# Tuning a minibinder against a cyanobacterial SGNH hydrolase-like protein

The starting design is an 80-residue minibinder that lays two helices, a loop and a strand against an AlgX/AlgJ SGNH hydrolase-like domain-containing protein from Cyanobacteriota. Every structure and binding outcome described here is predicted by computer rather than measured.

Target sequence, possibly one domain: MLFISPSHATQWETIRATGKWSTFEKWKREVVKITPILDFSGYNSITTEPIHNDMENYRDNSHYTPKVGNLILNKLLSYKEEEVPEDFGILISQENIESHLAKIRQDREVWAKNNPDEVKLVKEIKQKHDASRAEKNQ

Starting design: MISDRFVEGIELAIADLESEDEDYPEGMTMEEVFEQRMEESLDKLKEVVEEAKKNKDNPLDEFVEIQSPFIDIVVIRRRR

Folding the sequences together gives this model.
Amino acid sequence: MLFISPSHATQWETIRATGKWSTFEKWKREVVKITPILDFSGYNSITTEPIHNDMENYRDNSHYTPKVGNLILNKLLSYKEEEVPEDFGILISQENIESHLAKIRQDREVWAKNNPDEVKLVKEIKQKHDASRAEKNQ
Amino acid sequence: MISDRFVEGIELAIADLESEDEDYPEGMTMEEVFEQRMEESLDKLKEVVEEAKKNKDNPLDEFVEIQSPFIDIVVIRRRR
């Protein structure tokens, strides 16, 4: 049983900020040529939890809590699925990959409109990173 | 603070996505190293899927991560 992990939405925004978004979509297309898979990555009630001190779902942008780990297992095992958010874990395959990617693109636009400070945070970190790298190379 | 952990995590993700910590074989660009890392993750996935086809009876015994430059694929494998 296989799944793509649910990093925080700022991880997806980081992929976008580094110019790798289209390559990320290509990678998912290649994954589904190999096998159908549960995709927990994307924009849903779990991955879009606003950044704040008492987060239930995440410890940082790439590390989810044991609560989220249990939701993943419940989905994978078809156990207490009524407790798993309906938008968490989408089975993807060659048949639905293009509609899946299109929905993620739409969901990113909604998330970015509703979370401008998190979009700005990623952008500012990327700009600082680029400035630091350019200084070292000169 | 939770916000500090997000800042640090995002900085590490940028470095990883831009392949800053990889050894570069002579004549390879950052973009070429990134593509190689992506292809290696797909090759590893193929291996895991083929192994799983041989061992169908109990899928919940073991946890394995396939790392990619984007996000991990997690595999739960059967133990005997």

The binder's first helix runs from target I51 and N61 toward I125 and R133, and its second covers target T23 through T35. Loop residues F70 and I71 lie against target W27, and the following strand pairs with the backbone of target M1, F3 and S5. Each variant applies two swaps to the best design so far.

## The helices and their neighbours

Q: Binder I10 touches target N61 and I125, while E18 meets target T18 and forms salt bridges with K126 and R133. What do I10L and E18D do?

A: The variant is predicted to bind worse. L10 adds target T10, L121 and V122, and D18 keeps both salt bridges, but binder E20 and F70 each lose a hydrogen bond. The helix may sit less comfortably despite its added contacts.

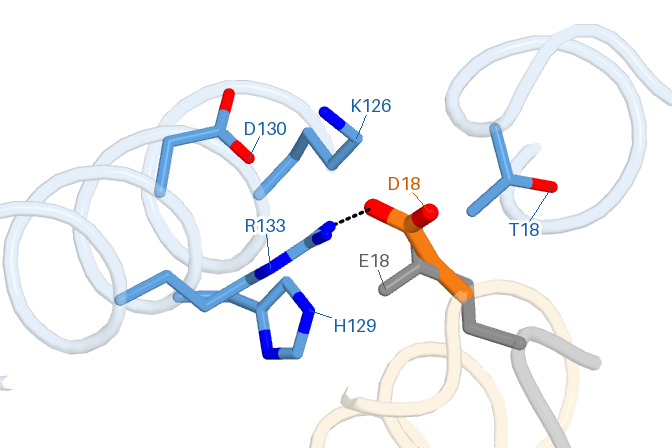
E18D, with the old side chain gray, the new one orange, and target residues including K126, H129 and R133 blue. Only one of the repeated predictions is pictured each time, with dashes for its possible hydrogen bonds; the text follows the consensus of the predictions, so the two can differ.

Q: Binder E20 hydrogen-bonds to target H129 and pairs with R133, and L45 rests on target V31, I34 and T35. How do E20I and L45F fare?

A: They come out behind in the prediction. F45 additionally reaches target L2 and I37, but I20 has no stable partner. Lost polar bonds or crowding by the ring could be responsible.

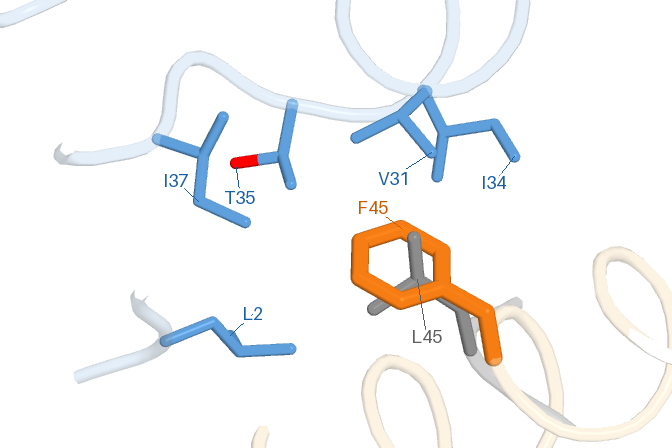
L45F among target L2, V31, I34, T35 and I37.

Q: What about I2L and L42F, where binder I2 has no consistent contact and L42 lies against target W27, E30, V31 and I34?

A: Predicted binding is worse. The new leucine finds target H52, N53, M55 and R59, while F42 loses target V31. A rigid ring may fit this spot less well than leucine.

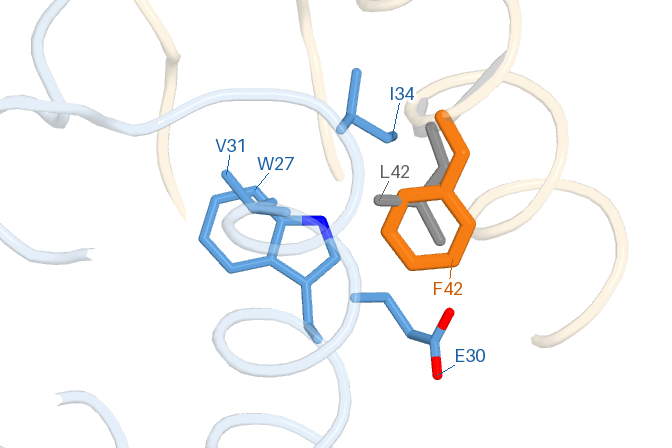
L42F beside target W27, E30, V31 and I34.

Q: Binder F6 nestles among target H8, I51, M55, D60 and N61, and I73 touches target W27, V31 and I37. What follows from F6Y and I73L?

A: The pair falls behind in the prediction. Y6 hydrogen-bonds to target H8 and T10 but leaves M55, and L73 trades target V31 and I37 for I4. The new bonds may not repay the lost hydrophobic packing.

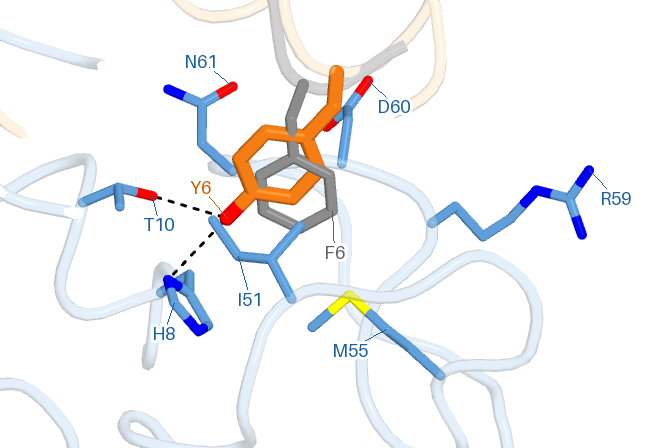
F6Y with target H8, T10, I51, M55 and N61.

## The loop and surrounding helices

Q: Binder F34 touches target K20 and T23, while F70 contacts target I15, T23, F24 and W27 and bonds through its backbone to Q11. What happens with F34V and F70L?

A: This variant is predicted to bind worse. V34 keeps only target T23, and L70 merely grazes target K20 and T23. Removing both rings probably leaves this largely hydrophobic patch poorly covered.

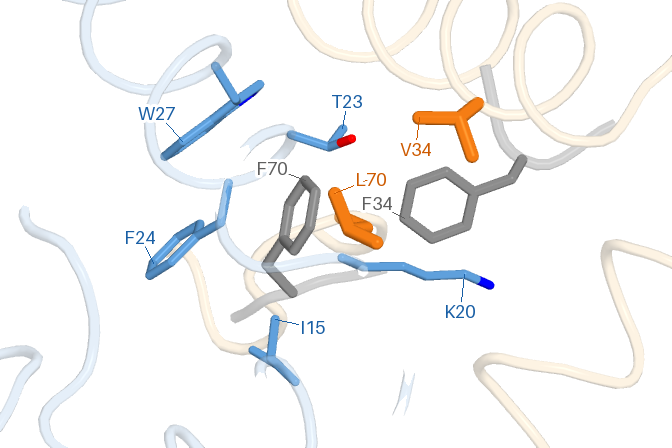
F70L and F34V near target I15, K20, T23, F24 and W27.

Q: Binder E11 and I14 both touch target I125, and I14 also meets target T18, K126 and H129. What do E11D and I14L change?

A: The prediction comes out about level, and neither swap is kept. D11 hydrogen-bonds to target H129, and L14 exchanges target T18 for T14. Similar chemistry seems to do a similar job.

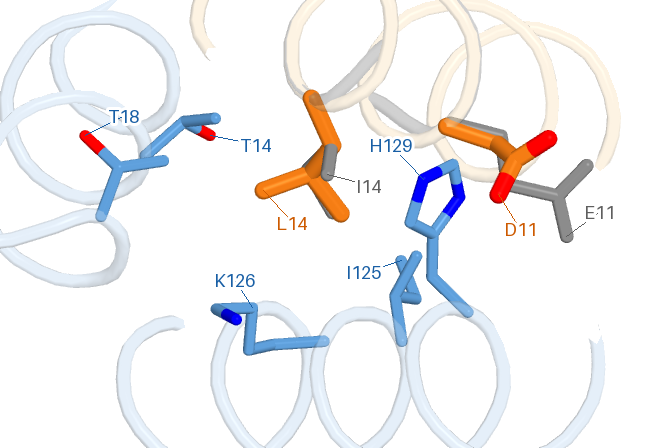
I14L and E11D with target T14, T18, I125, K126 and H129.

Q: Binder L17 rests on target T14, I15 and T18, beside the patch F70 covers. How do L17R and F70Q turn out?

A: They come out far behind in the prediction. R17 loses target T14, Q70 only brushes target Q11, and binder E20 loses contacts with target H129 and R133. These polar side chains probably replace the hydrophobic packing poorly.

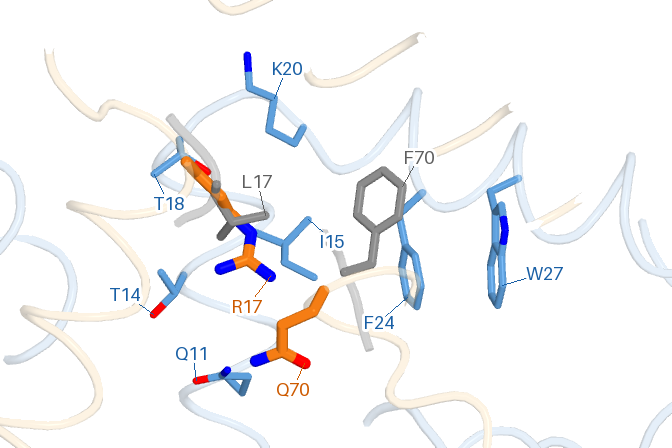
L17R and F70Q near target Q11, I15, T18, F24 and W27.

Q: With binder L17 again on target T14, I15 and T18, and F70 on its patch, what about L17Y and F70A?

A: Predicted binding is about the same, so the starting design stays. A70 has no lasting contact, but Y17 retains leucine's partners and hydrogen-bonds to target Q11 and, through its backbone, K20. Tyrosine may compensate for the missing ring, though neither swap is tested alone.

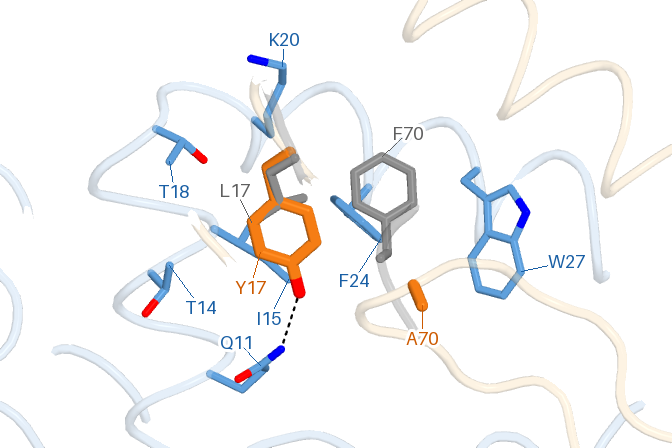
L17Y and F70A with target Q11, I15, K20, F24 and W27.

Q: Binder I2 lacks a regular partner, while F6 occupies the site around target I51 and M55. What do I2W and F6T bring?

A: The variant lands behind in the prediction. W2 reaches target I51, D117, E118 and L121, but T6 holds only I51. Threonine is probably too small to fill the site.

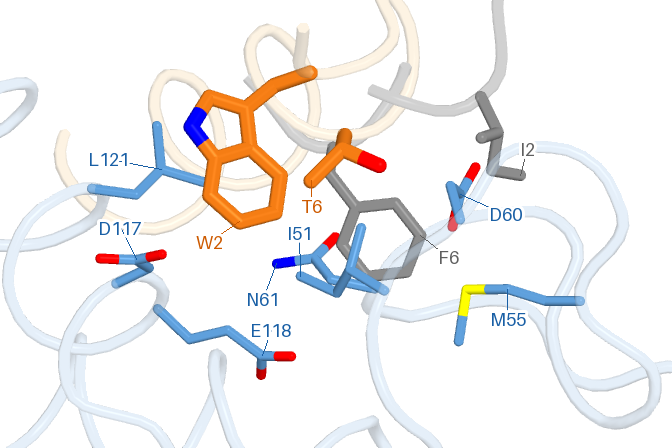
F6T and I2W near target I51, M55, N61, E118 and L121.

Q: Binder M30 grazes target R133, and F70 covers target I15, T23, F24 and W27. What is the effect of M30W and F70Y?

A: The result is predicted to bind worse. W30 finds no stable contact, and Y70 only skims target Q11 and I15. The added hydroxyl may keep the ring from settling into the patch.

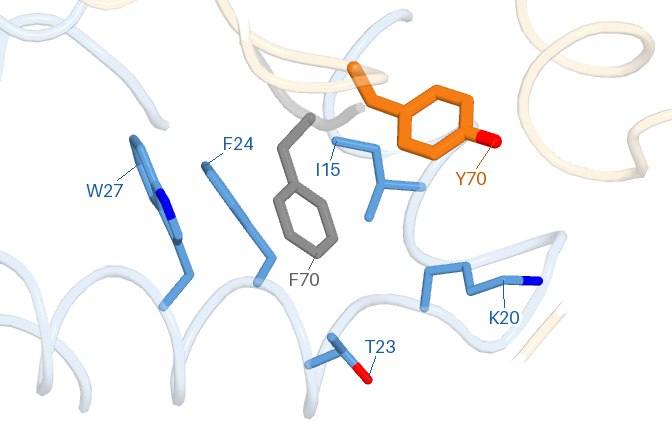
F70Y beside target I15, T23, F24 and W27.

Q: Binder E20 bonds to target H129 and R133, and M38 leans on target T23, K26 and W27. How do E20H and M38I compare?

A: They roughly tie with the best design so far in the prediction and are not carried forward. H20 hydrogen-bonds to target R133 and rests against it, while I38 just brushes target T23 and W27. A polar contact may suffice at position 20, and methionine's reach seems dispensable.

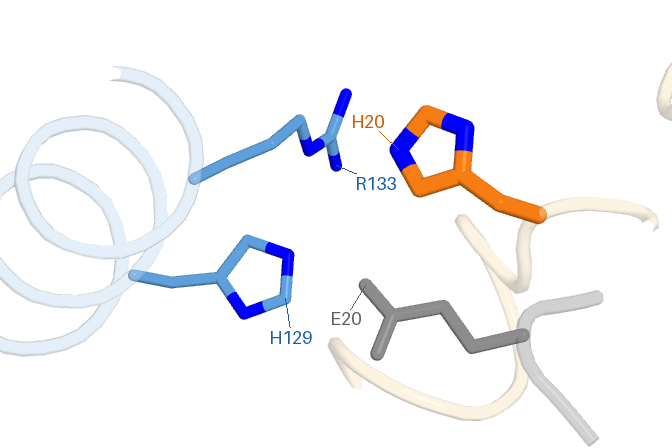
E20H with target H129 and R133.

Q: Binder E11 lies on target I125, and F34 on target K20 and T23. What comes of E11I and F34H?

A: Binding is predicted to be worse. I11 scarcely reaches target I125, H34 loses target T23, and binder F70 loses its backbone bond. Thinner packing at either swapped position could explain it.

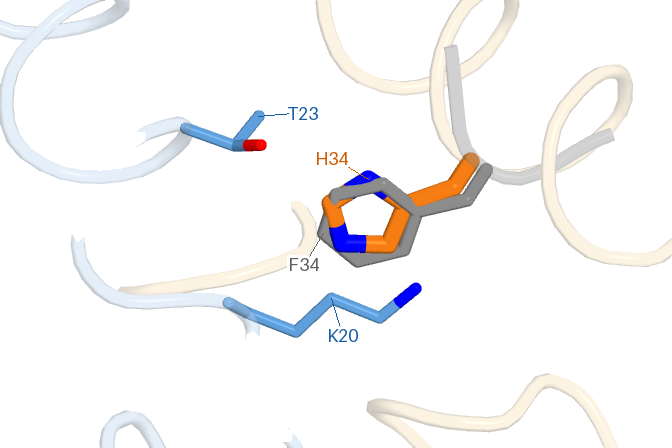
F34H beside target K20 and T23.

## The strand and the helix edges

Q: Binder A52 has no consistent contact, and V75 touches target L2. What do A52M and V75A do?

A: The variant comes out ahead in the prediction and becomes the best design so far. M52 reaches target M1 and L2, and A75 still touches L2. Binder L45 also gains target L2, and I71 gains target F24. Methionine plausibly extends the hydrophobic contact while alanine makes room, but their contributions cannot be separated.

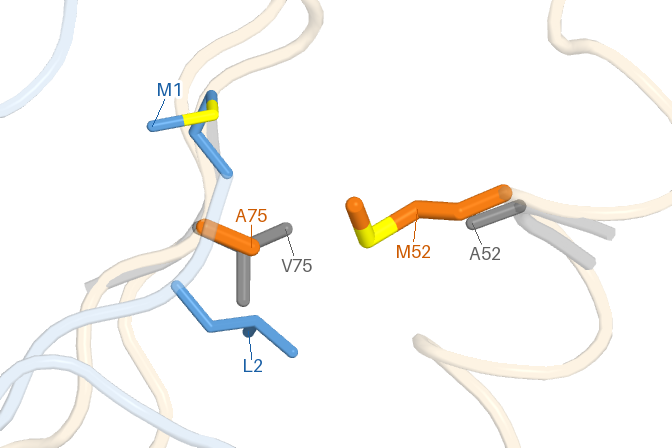
V75A and A52M with target M1 and L2.

Q: Binder L42 sits against target W27, E30, V31 and I34, while V74 touches target F3 and pairs with its backbone. What happens on adding L42K and V74F?

A: This variant is predicted to bind far worse. K42 forms a salt bridge with target E30 but gives up the hydrophobic partners, and F74 loses target F3, backbone bond included. One charge pair probably cannot offset weakening both helix packing and strand pairing.

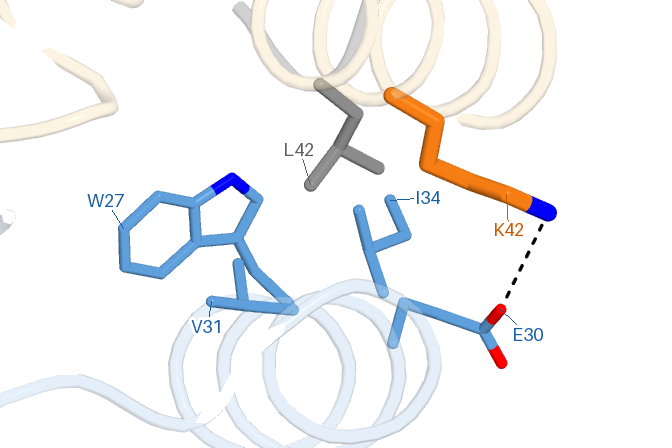
L42K near target W27, E30, V31 and I34.

Q: Binder M38 now touches target T23 and W27, and I76 pairs with the backbone of target M1. How do M38V and I76L fare?

A: The variant is predicted to bind better, so both swaps join A52M and V75A. V38 only grazes methionine's former partners, L76 keeps the backbone bond, and binder F34 and F63 pick up target T23 and L73, respectively. Other contacts disappear, so the contacts do not clearly explain the gain.

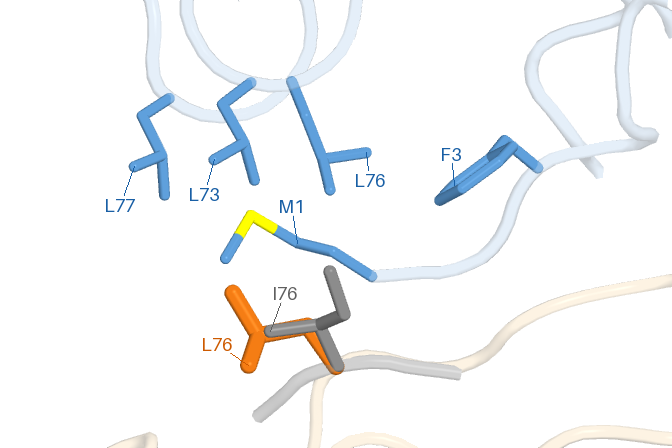
I76L with target M1, F3, L73, L76 and L77.

Q: In the best design so far, binder I2 touches target H52, N53, M55 and R59, and E18 meets target T18, K126 and R133. What about I2P and E18L?

A: The prediction is essentially unchanged, and neither swap is kept. P2 touches target L121, and L18 retains only target T18. Losing the salt bridges may be balanced by removing repulsion from target D130.

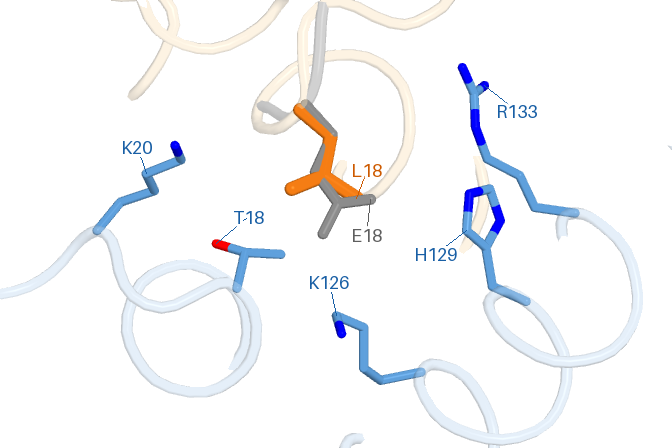
E18L near target T18, K126, H129 and R133.

## The whole interface

The overall best design carries M38V, A52M, V75A and I76L. It is predicted to bind far better than the start, with a confidently modelled interface.

Final design: MISDRFVEGIELAIADLESEDEDYPEGMTMEEVFEQRVEESLDKLKEVVEEMKKNKDNPLDEFVEIQSPFIDIVALRRRR

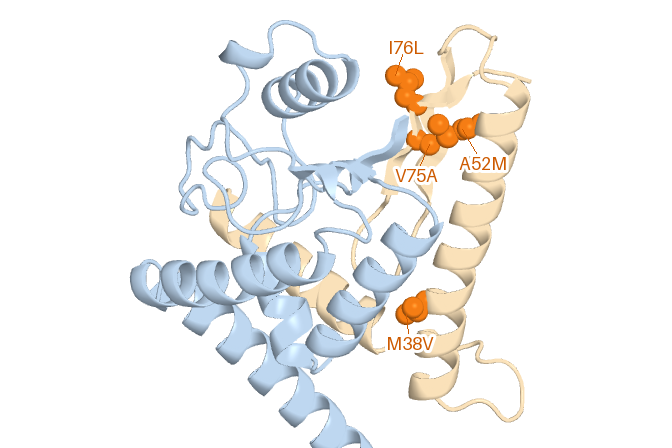
The final complex, with the target pale blue, the binder pale orange and side chains that differ from the start as orange spheres.

Because the swaps come in pairs, preferences at single positions are inferences. Along the binder's first helix, the predictions favor phenylalanine at 6 for the site around target I51 and M55, branched hydrophobic side chains at 10, 14 and 17, and a polar partner for target R133 just beyond, at 20.

Along target T23 through T35, they favor phenylalanine at binder 34 and 70, leucine at 42 and 45, and isoleucine at 73. Replacing F70 is tolerated only as alanine alongside Y17. At the target's first strand, they favor backbone pairing through binder 72, 74 and 76, with methionine at 52 accompanying alanine at 75, and leucine at 76 accompanying valine at 38.

The predictions argue against trading hydrophobic packing for polar groups at binder 6, 42 or 70, and against bulky rings at 42, 45 or 74, especially where strand pairing is lost.